# Mutating a minibinder against a Halomonas GGDEF protein

The target is a GGDEF domain-containing protein from Halomonas.

Target sequence: MEQLANSDVLTGLLNRHGLKRCAESALQRNRQHGNRLALLMLDLDRFKPINDSYGHEAGDFVLQKVAKRIVHLARTGDHCARFGGDEFIILMENIEPGDSLAATDSLKTIVARIDQAIRSPIKLPCGARVSVSVSIGVSTCQGAEDATLESLLREADSHMYAVKSHQAAACYRYGSASS

Starting binder sequence: SLDAPIDYLADQIRRTFRLYFAIREALEEAGASERQIERARRAADEIVESLFEQIDELEEIQEELERQ

Folding the sequences together gives this model.
């Protein structure tokens, strides 16, 4: 019962309600420790044509495969959610400040591998191979007393919009170049 | 269960990305062209695609076994 209230039925990821509960706790922990918290907002590009070409069951299959890829690539302790449709959220705690040569899982590297992984083809049950791409917006906070899930989502959305408006090159630094 | 082999494959995907980014950084420092960097990326992408195909197959088999 509680699990269903916090989980997306199609993918098993957190839903919006479940992510909000996790985020409240995560923000408190990160304020206390001073480490950076990051939120990734992921919108699948060209998802509607898959539904149009192969039907909604194929679209649902694609969403399930994308969700599994996100979970496979996320770090232990990351919180993964689907907000409905083709939108996914990853909330990451304990991101070290800056990007050092010694860091193995910097924020930039994590974003790039998620972007690359989602672009990998998916084989549908009918045998067809399809591809989606993803637009990724990023927001961070470090010890901010007034940070909320809502403010992080708003900032990630603004980042995603700015990336789409200015150039694919900015998106490239967090993942593969957009097509 | 197939959880352990699947975890190994997911770990190999993460390692492939880590190696690619180290190679890209070295290529950029060496003054490599965009075309040379793209060759390295495509090689990594082929490996990652193959590893996801293996995960997908094992997950399908695992689901079939659970239905038996």
């Amino acid at each position: 019962m509680e699990q269903l209230a916090n989980s997306d039925v199609l993918t098993g990821l957190l839903n919006r309600h479940g992510l909000k509960r996790c985020a409240e706790s995560a923000l408190q922990r990160n304020r206390q420790h001073g480490n950076r918290l990051a939120l990734l907002m992921l919108d699948l590009d060209r998802f509607k044509p898959i539904n149009d070409s192969y039907g909604h069951e194929a679209g649902d299959f694609v969403l399930q495969k994308v969700a599994k890829r996100i979970v496979h690539l996320a770090r232990t302790g990351d919180h993964c959610a689907r907000f409905g449709g083709d939108e996914f959220i990853i909330l990451m705690e304990n991101i070290e400040p800056g990007d050092s040569l010694a860091a193995t899982d910097s924020l930039k590297t994590i974003v790039a591998r998620i972007d690359q992984a989602i672009r990998s083809p998916i084989k549908l049950p009918c045998g067809a191979r399809v591809s989606v791409s993803v637009s990724i917006g990023v927001s961070t906070c470090q010890g901010a007393e007034d940070a909320t899930l809502e403010s992080l989502l708003r900032e990630a959305d603004s980042h995603m919009y700015a990336v789409k408006s200015h150039q694919a090159a900015a998106c490239y630094r967090y993942g593969s170049a957009s097509s | 269960s197939l959880d352990a082999p699947i975890d190994y494959l997911a770990d190999q995907i993460r390692r492939t990305f880590r190696l690619y980014f180290a190679i890209r950084e070295a290529l950029e420092e060496a003054g490599a062209s965009e075309r040379q960097i793209e060759r390295a990326r495509r090689a990594a992408d082929e490996i990652v695609e193959s590893l996801f195909e293996q995960i997908d197959e094992l997950e399908e088999i695992q689901e079939e076994l659970e239905r038996q």

All structures and binding effects described here come from computation, not measurement.

## The edge of helix 1 and the face of helix 2

Is binding to the target preserved, improved or reduced following Glu25His? It is predicted to be preserved. Position 25, on binder helix 1, makes no lasting target contact as either glutamate or histidine. The pose shifts without a clear benefit, so the starting binder remains the working design.

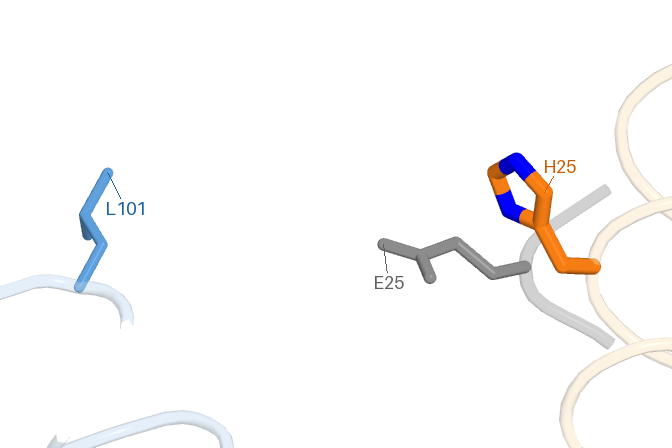
Glu25His near target Leu101, with the old side chain in gray, the new one in orange and target residues in blue. Here and below, any dashes link polar atoms that lie close in one sampled model; the text goes by what most predictions agree on, which may be fewer bonds.

What does Glu25Phe do to the strength of the complex? Nothing notable, by prediction. The original glutamate has no steady contact to lose, and this candidate cannot be placed reliably, so what the ring touches is unknown. The mutation is not kept.

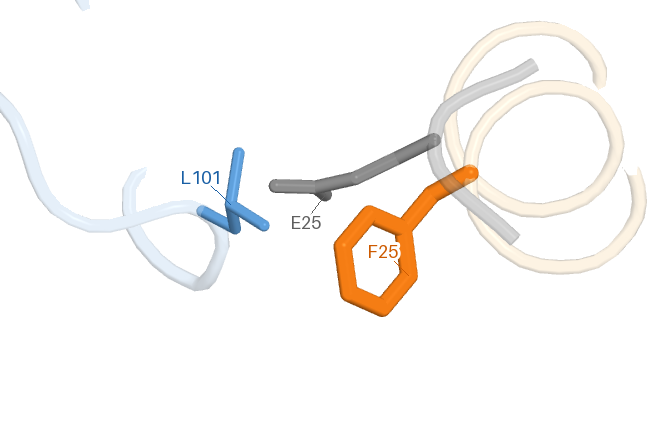
Glu25Phe near target Leu101.

Does Arg18Val/Asp45Glu/Phe52Tyr hurt or help binding? It is expected to hurt. Binder Arg18 has no steady partner, but on helix 2, Asp45 hydrogen-bonds to target Gln116 and Phe52 rests against target Arg69, Ala117 and Ser120. A longer acid or an added hydroxyl might disturb that fit. However, the candidate's pose is uncertain and no mutation can be singled out. All three are dropped.

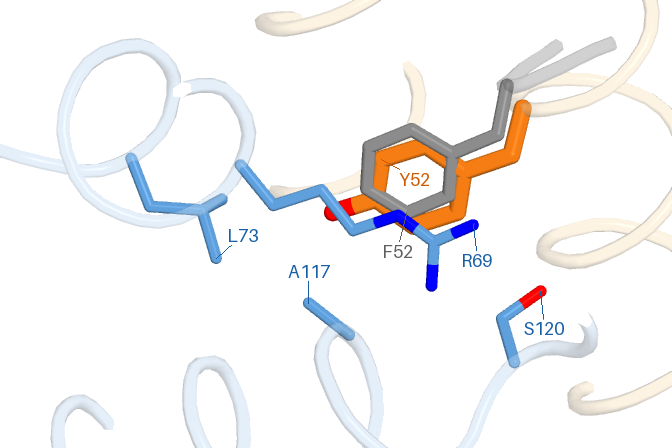
Phe52Tyr with target Arg69, Leu73, Ala117 and Ser120.

## The Arg129 strand and the helices beside it

Is binding preserved, improved or reduced following Glu53Asp? The prediction is that it improves. Both acids form a salt bridge from binder helix 2 to Arg129, on a target strand. With aspartate, binder Phe21 also reaches target Arg113, and binder Phe52 reaches target Leu73. The shorter side chain may let the helices settle more snugly while keeping the charge pair. This candidate becomes the working design.

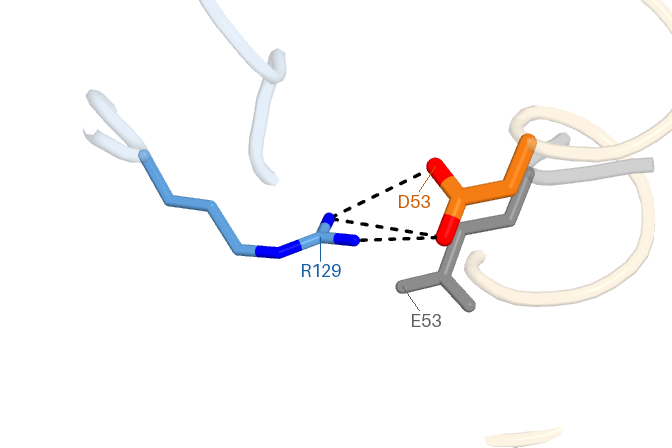
Glu53Asp with target Arg129.

How does Phe21Tyr/Ala22Arg/Glu49Ala affect the strength of the complex? It greatly weakens the modelled complex. In the working design, Phe21 lies against target Thr109, Ala112 and Arg113, while Ala22 has no lasting contact. Binder Glu49 leans on target Pro121 and pairs with Arg129, and alanine cannot supply that charge. No dependable pose emerges to show which change matters most, and the set is discarded.

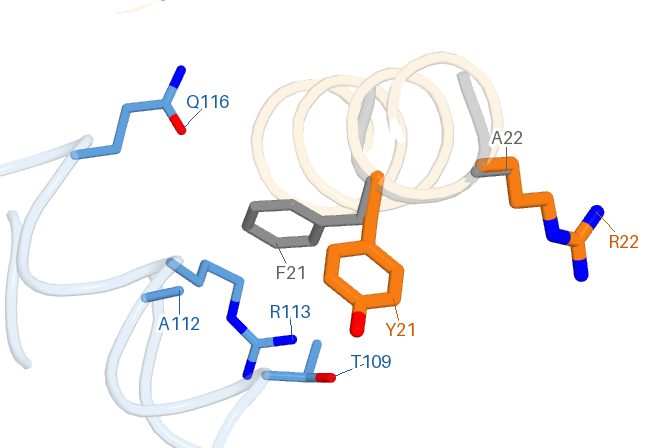
Phe21Tyr/Ala22Arg laid onto the earlier design's pose, with target Thr109, Ala112, Arg113 and Gln116.

Would Arg14Lys hurt or help binding? It is predicted to help. Arg14, on binder helix 1, hydrogen-bonds to the backbone of target His72 and lies against target Arg113. Lysine keeps that bond, adds one to the backbone of target Ala74, and leans on target Leu73 instead. Its compact amino group probably suits the backbone carbonyls where this target helix ends. Although binder Phe17 and Phe52 lose touch with Leu73, Lys14 joins the working design.

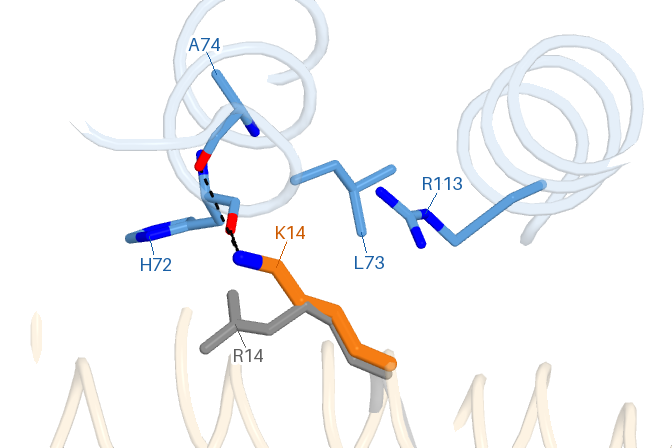
Arg14Lys with target His72, Leu73, Ala74 and Arg113.

Is binding preserved, improved or reduced following Arg24Asn? Computed binding is preserved. Neither side chain at this helix 1 position holds on to the target. Binder Phe17 and Phe52 regain target Leu73, and Phe21 picks up target Gln116, yet the extra contacts bring no clear gain. The working design keeps Arg24.

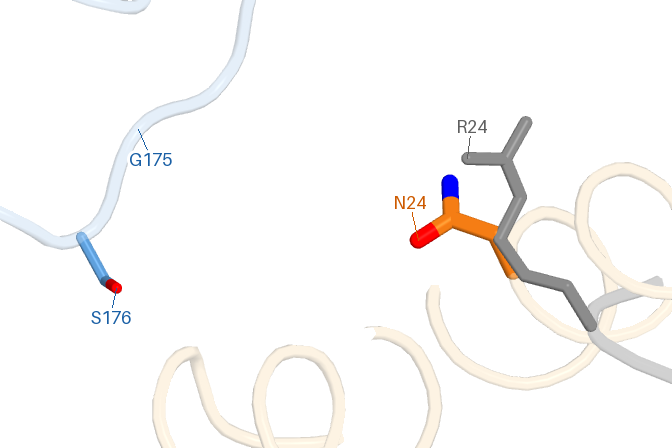
Arg24Asn near target Gly175 and Ser176.

What does Glu49Ala alone do to the strength of the complex? It weakens it, according to the prediction. The binder's glutamate covers target Pro121 and forms a salt bridge with Arg129, whereas alanine only grazes target Ser120 and Pro121. Losing both reach and charge is the likely cause, even with binder Asp53 still available to Arg129. Glu49 stays.

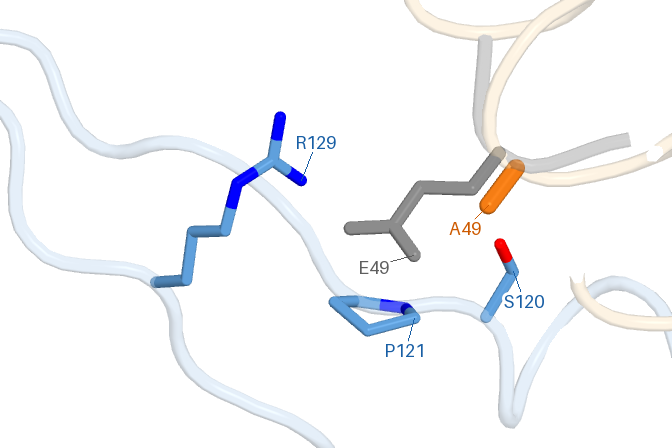
Glu49Ala with target Ser120, Pro121 and Arg129.

## Along helix 1

Does Arg24Val hurt or help binding? Neither, in the model. Like the arginine it replaces, valine forms no persistent target contact, so the interface has little to gain or lose in this setting. The working design is unchanged.

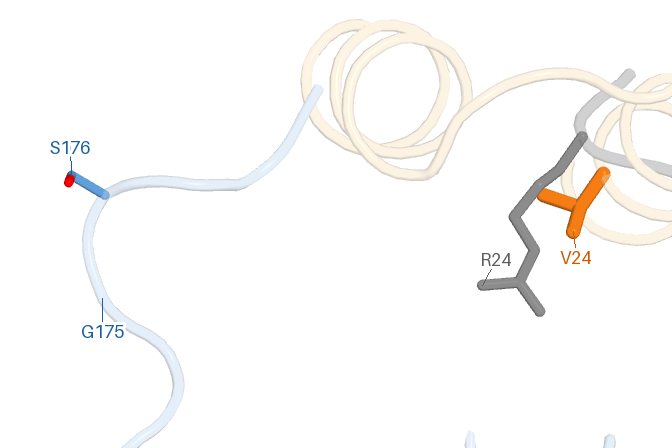
Arg24Val near target Gly175 and Ser176.

Is binding preserved, improved or reduced following Phe17Leu/Ile23Thr/Glu46Asp? Predicted binding improves. Binder Phe17 sits against target Arg113, Gln116 and Ala117, and the smaller leucine keeps Arg113 and Gln116. Positions 23 and 46 have no steady target contact before or after.

Elsewhere, binder Tyr20 gains contact with Gln116, Phe21 loses target Thr109, and binder Arg18 comes close to the similarly charged Arg113. Leucine may allow helix 1 to reseat, but its contribution cannot be separated from those of the other mutations. All three enter the working design.

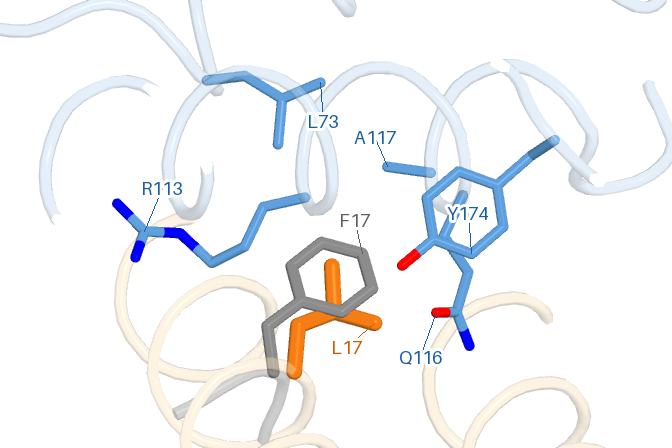
Phe17Leu with target Leu73, Arg113, Gln116, Ala117 and Tyr174.

What does Glu29Ala do to the strength of the complex? No notable change is predicted. This helix 1 position is away from the target with either side chain, so removing its charge breaks no interface contact. The mutation is not carried forward.

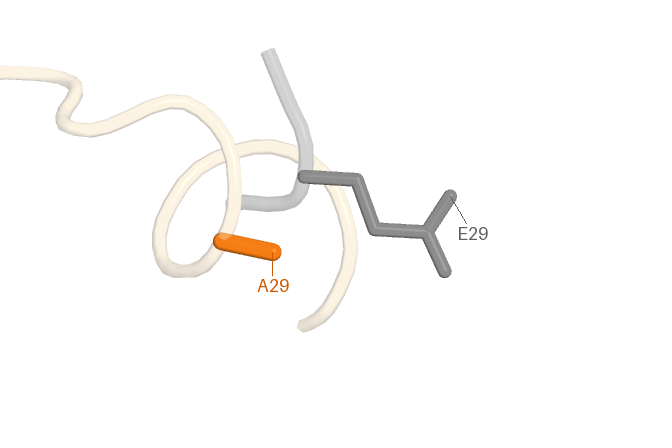
Glu29Ala, with no target residue close enough to be drawn.

## Contacts across both helices

Does Lys14Leu/Glu49Arg/Asp53Arg hurt or help binding? It hurts predicted binding severely. Leucine lacks the amino group with which binder Lys14 bonds to the backbone of target His72 and Ala74. The arginines replace both acids that pair with target Arg129, plausibly turning attraction into repulsion. The candidate's placement is unreliable, so this reasoning rests on the old contacts and cannot divide the blame. None of the mutations is kept.

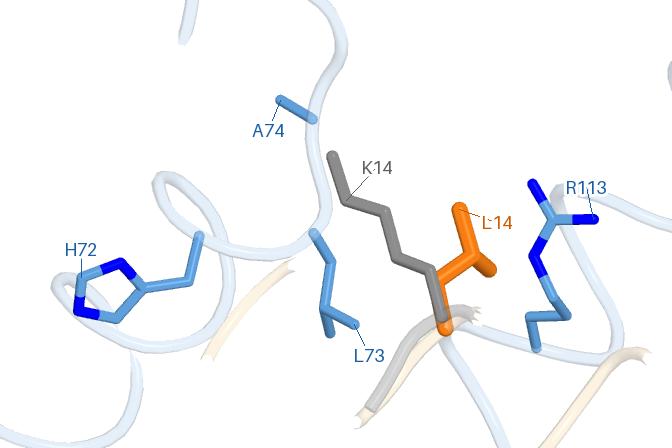
Lys14Leu laid onto the earlier design's pose, with target His72, Leu73, Ala74 and Arg113.

Is binding preserved, improved or reduced following Ile13Asn/Tyr20Met/Val48Gln? It is sharply reduced in the prediction. Binder Ile13 brushes target Leu73, a contact that asparagine loses. Met20 rests on target Gln116 much as tyrosine does. Val48 only skims target Ser120, while Gln48 hydrogen-bonds to Gln116, and binder Glu59 gains packing against target Lys68.

These contacts do not explain so large a loss. One possibility is that polar side chains at 13 and 48 disturb the binder's own hydrophobic packing. The candidate is set aside.

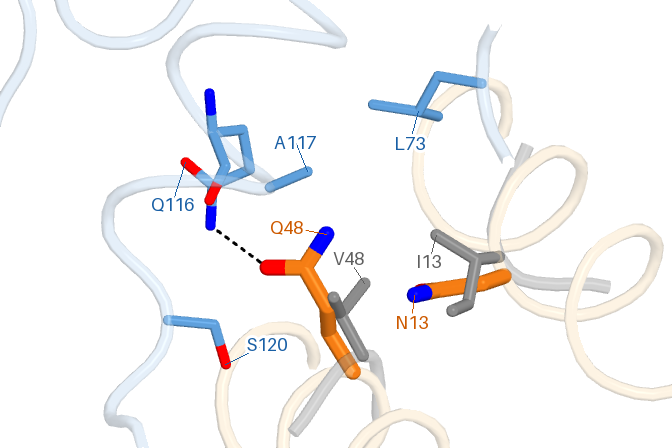
Val48Gln and Ile13Asn with target Leu73, Gln116, Ala117 and Ser120.

What does Phe21Asp/Arg41Ala/Asp56Ile do to the strength of the complex? The computed complex is much weaker. In the working design, Phe21 lies against target Ala112 and Arg113, Arg41 grazes target Gln116, and Asp56 forms a salt bridge with target Lys65.

The candidate docks differently. Its Asp21 meets target Ser158 and Tyr161, hydrogen-bonding to the serine but sitting near the negative charge of target Asp157. Its Ala41 touches target Arg154, and Ile56 touches target His17 and Lys20. Removing an aromatic contact and a salt bridge together may undermine the original pose. The working design stands.

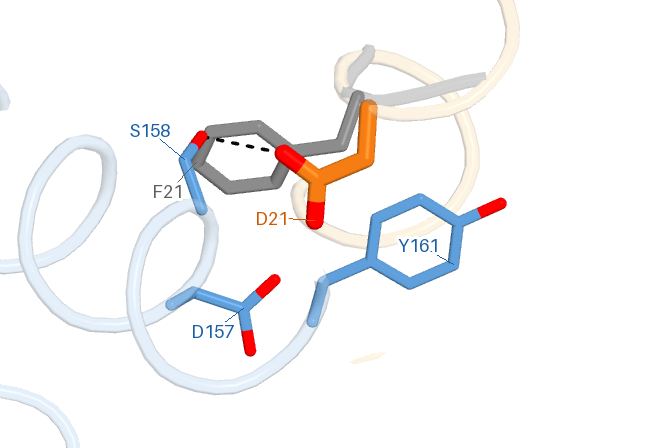
Phe21Asp with target Asp157, Ser158 and Tyr161, with the old binder laid onto the new pose.

Does Arg24Val hurt or help now that the working design carries Phe17Leu/Ile23Thr/Glu46Asp? Here it is predicted to help. Binder Arg24 now brushes target Tyr174, while valine makes no steady contact. Removing that marginal encounter might matter, but the contacts offer no clear explanation. Val24 is carried forward, showing that a mutation can be neutral in one background and favorable in another.

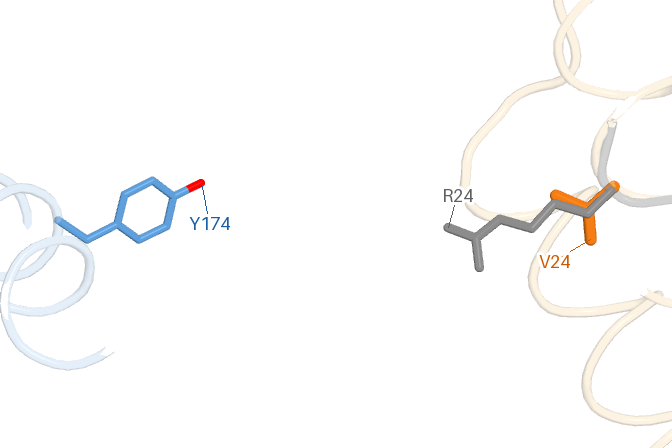
Arg24Val near target Tyr174.

Is binding preserved, improved or reduced following Glu49Arg alone? A large reduction is predicted. The binder's new arginine still lies against target Pro121, but it puts a positive charge beside target Arg129 in place of a salt bridge. Since the packing survives, charge is the likely problem. This fits the alanine result, where removing the attraction costs less than reversing it does here. Glu49 is retained.

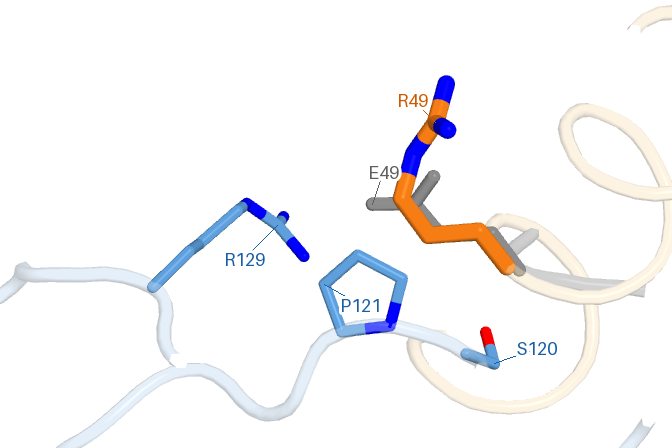
Glu49Arg with target Ser120, Pro121 and Arg129.

## What the target wants from a binder

The best design carries Arg14Lys/Phe17Leu/Ile23Thr/Arg24Val/Glu46Asp/Glu53Asp. It is predicted to bind far better than the starting binder, and its interface is modelled with confidence.

Best binder sequence: SLDAPIDYLADQIKRTLRLYFATVEALEEAGASERQIERARRAADDIVESLFDQIDELEEIQEELERQ

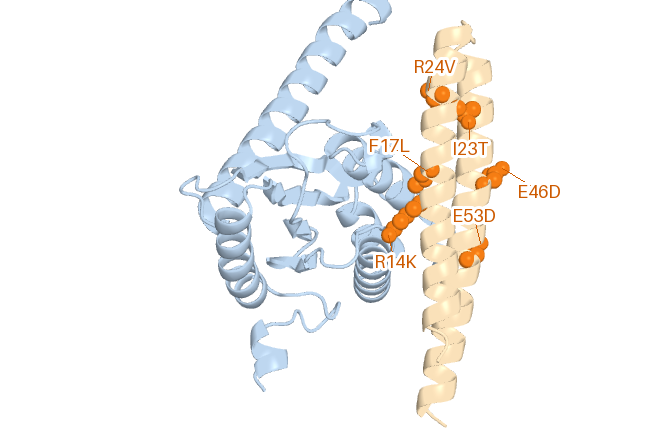
The whole final complex, with the target in pale blue, the binder in pale orange and side chains that differ from the start as orange spheres.

On binder helix 2, the predictions favor acids facing the target's positive charges. Glu49 and the shorter Asp53 pair with target Arg129, and the evidence for needing an acid is clearest at position 49. Binder Asp56 pairs with target Lys65, and Glu63 with target Lys68. Binder Asp45 and Glu59 hydrogen-bond to target Gln116 and His72, respectively.

On helix 1, they favor lysine over arginine at position 14, where it bonds to the backbone of target Ala74 despite lying near the positive Arg113. Hydrophobic side chains supply much of the packing. Binder Leu17, Tyr20 and Phe21 together cover target Ala112, Arg113 and Gln116. Binder Phe52 meets target Arg69, Ala117 and Ser120, while binder Ala10 and Ile55 flank target His72. None of these packing positions is tested alone.

Above all, the predictions argue against removing or reversing the negative charge at binder position 49. More tentatively, they disfavor combinations that put more polar side chains at 13, 21, 48 or 52, or that remove the charges at 14, 53 or 56. Peripheral positions 25 and 29 offer no predicted gain with the mutations tried, and valine at 24 is favored only in the later background.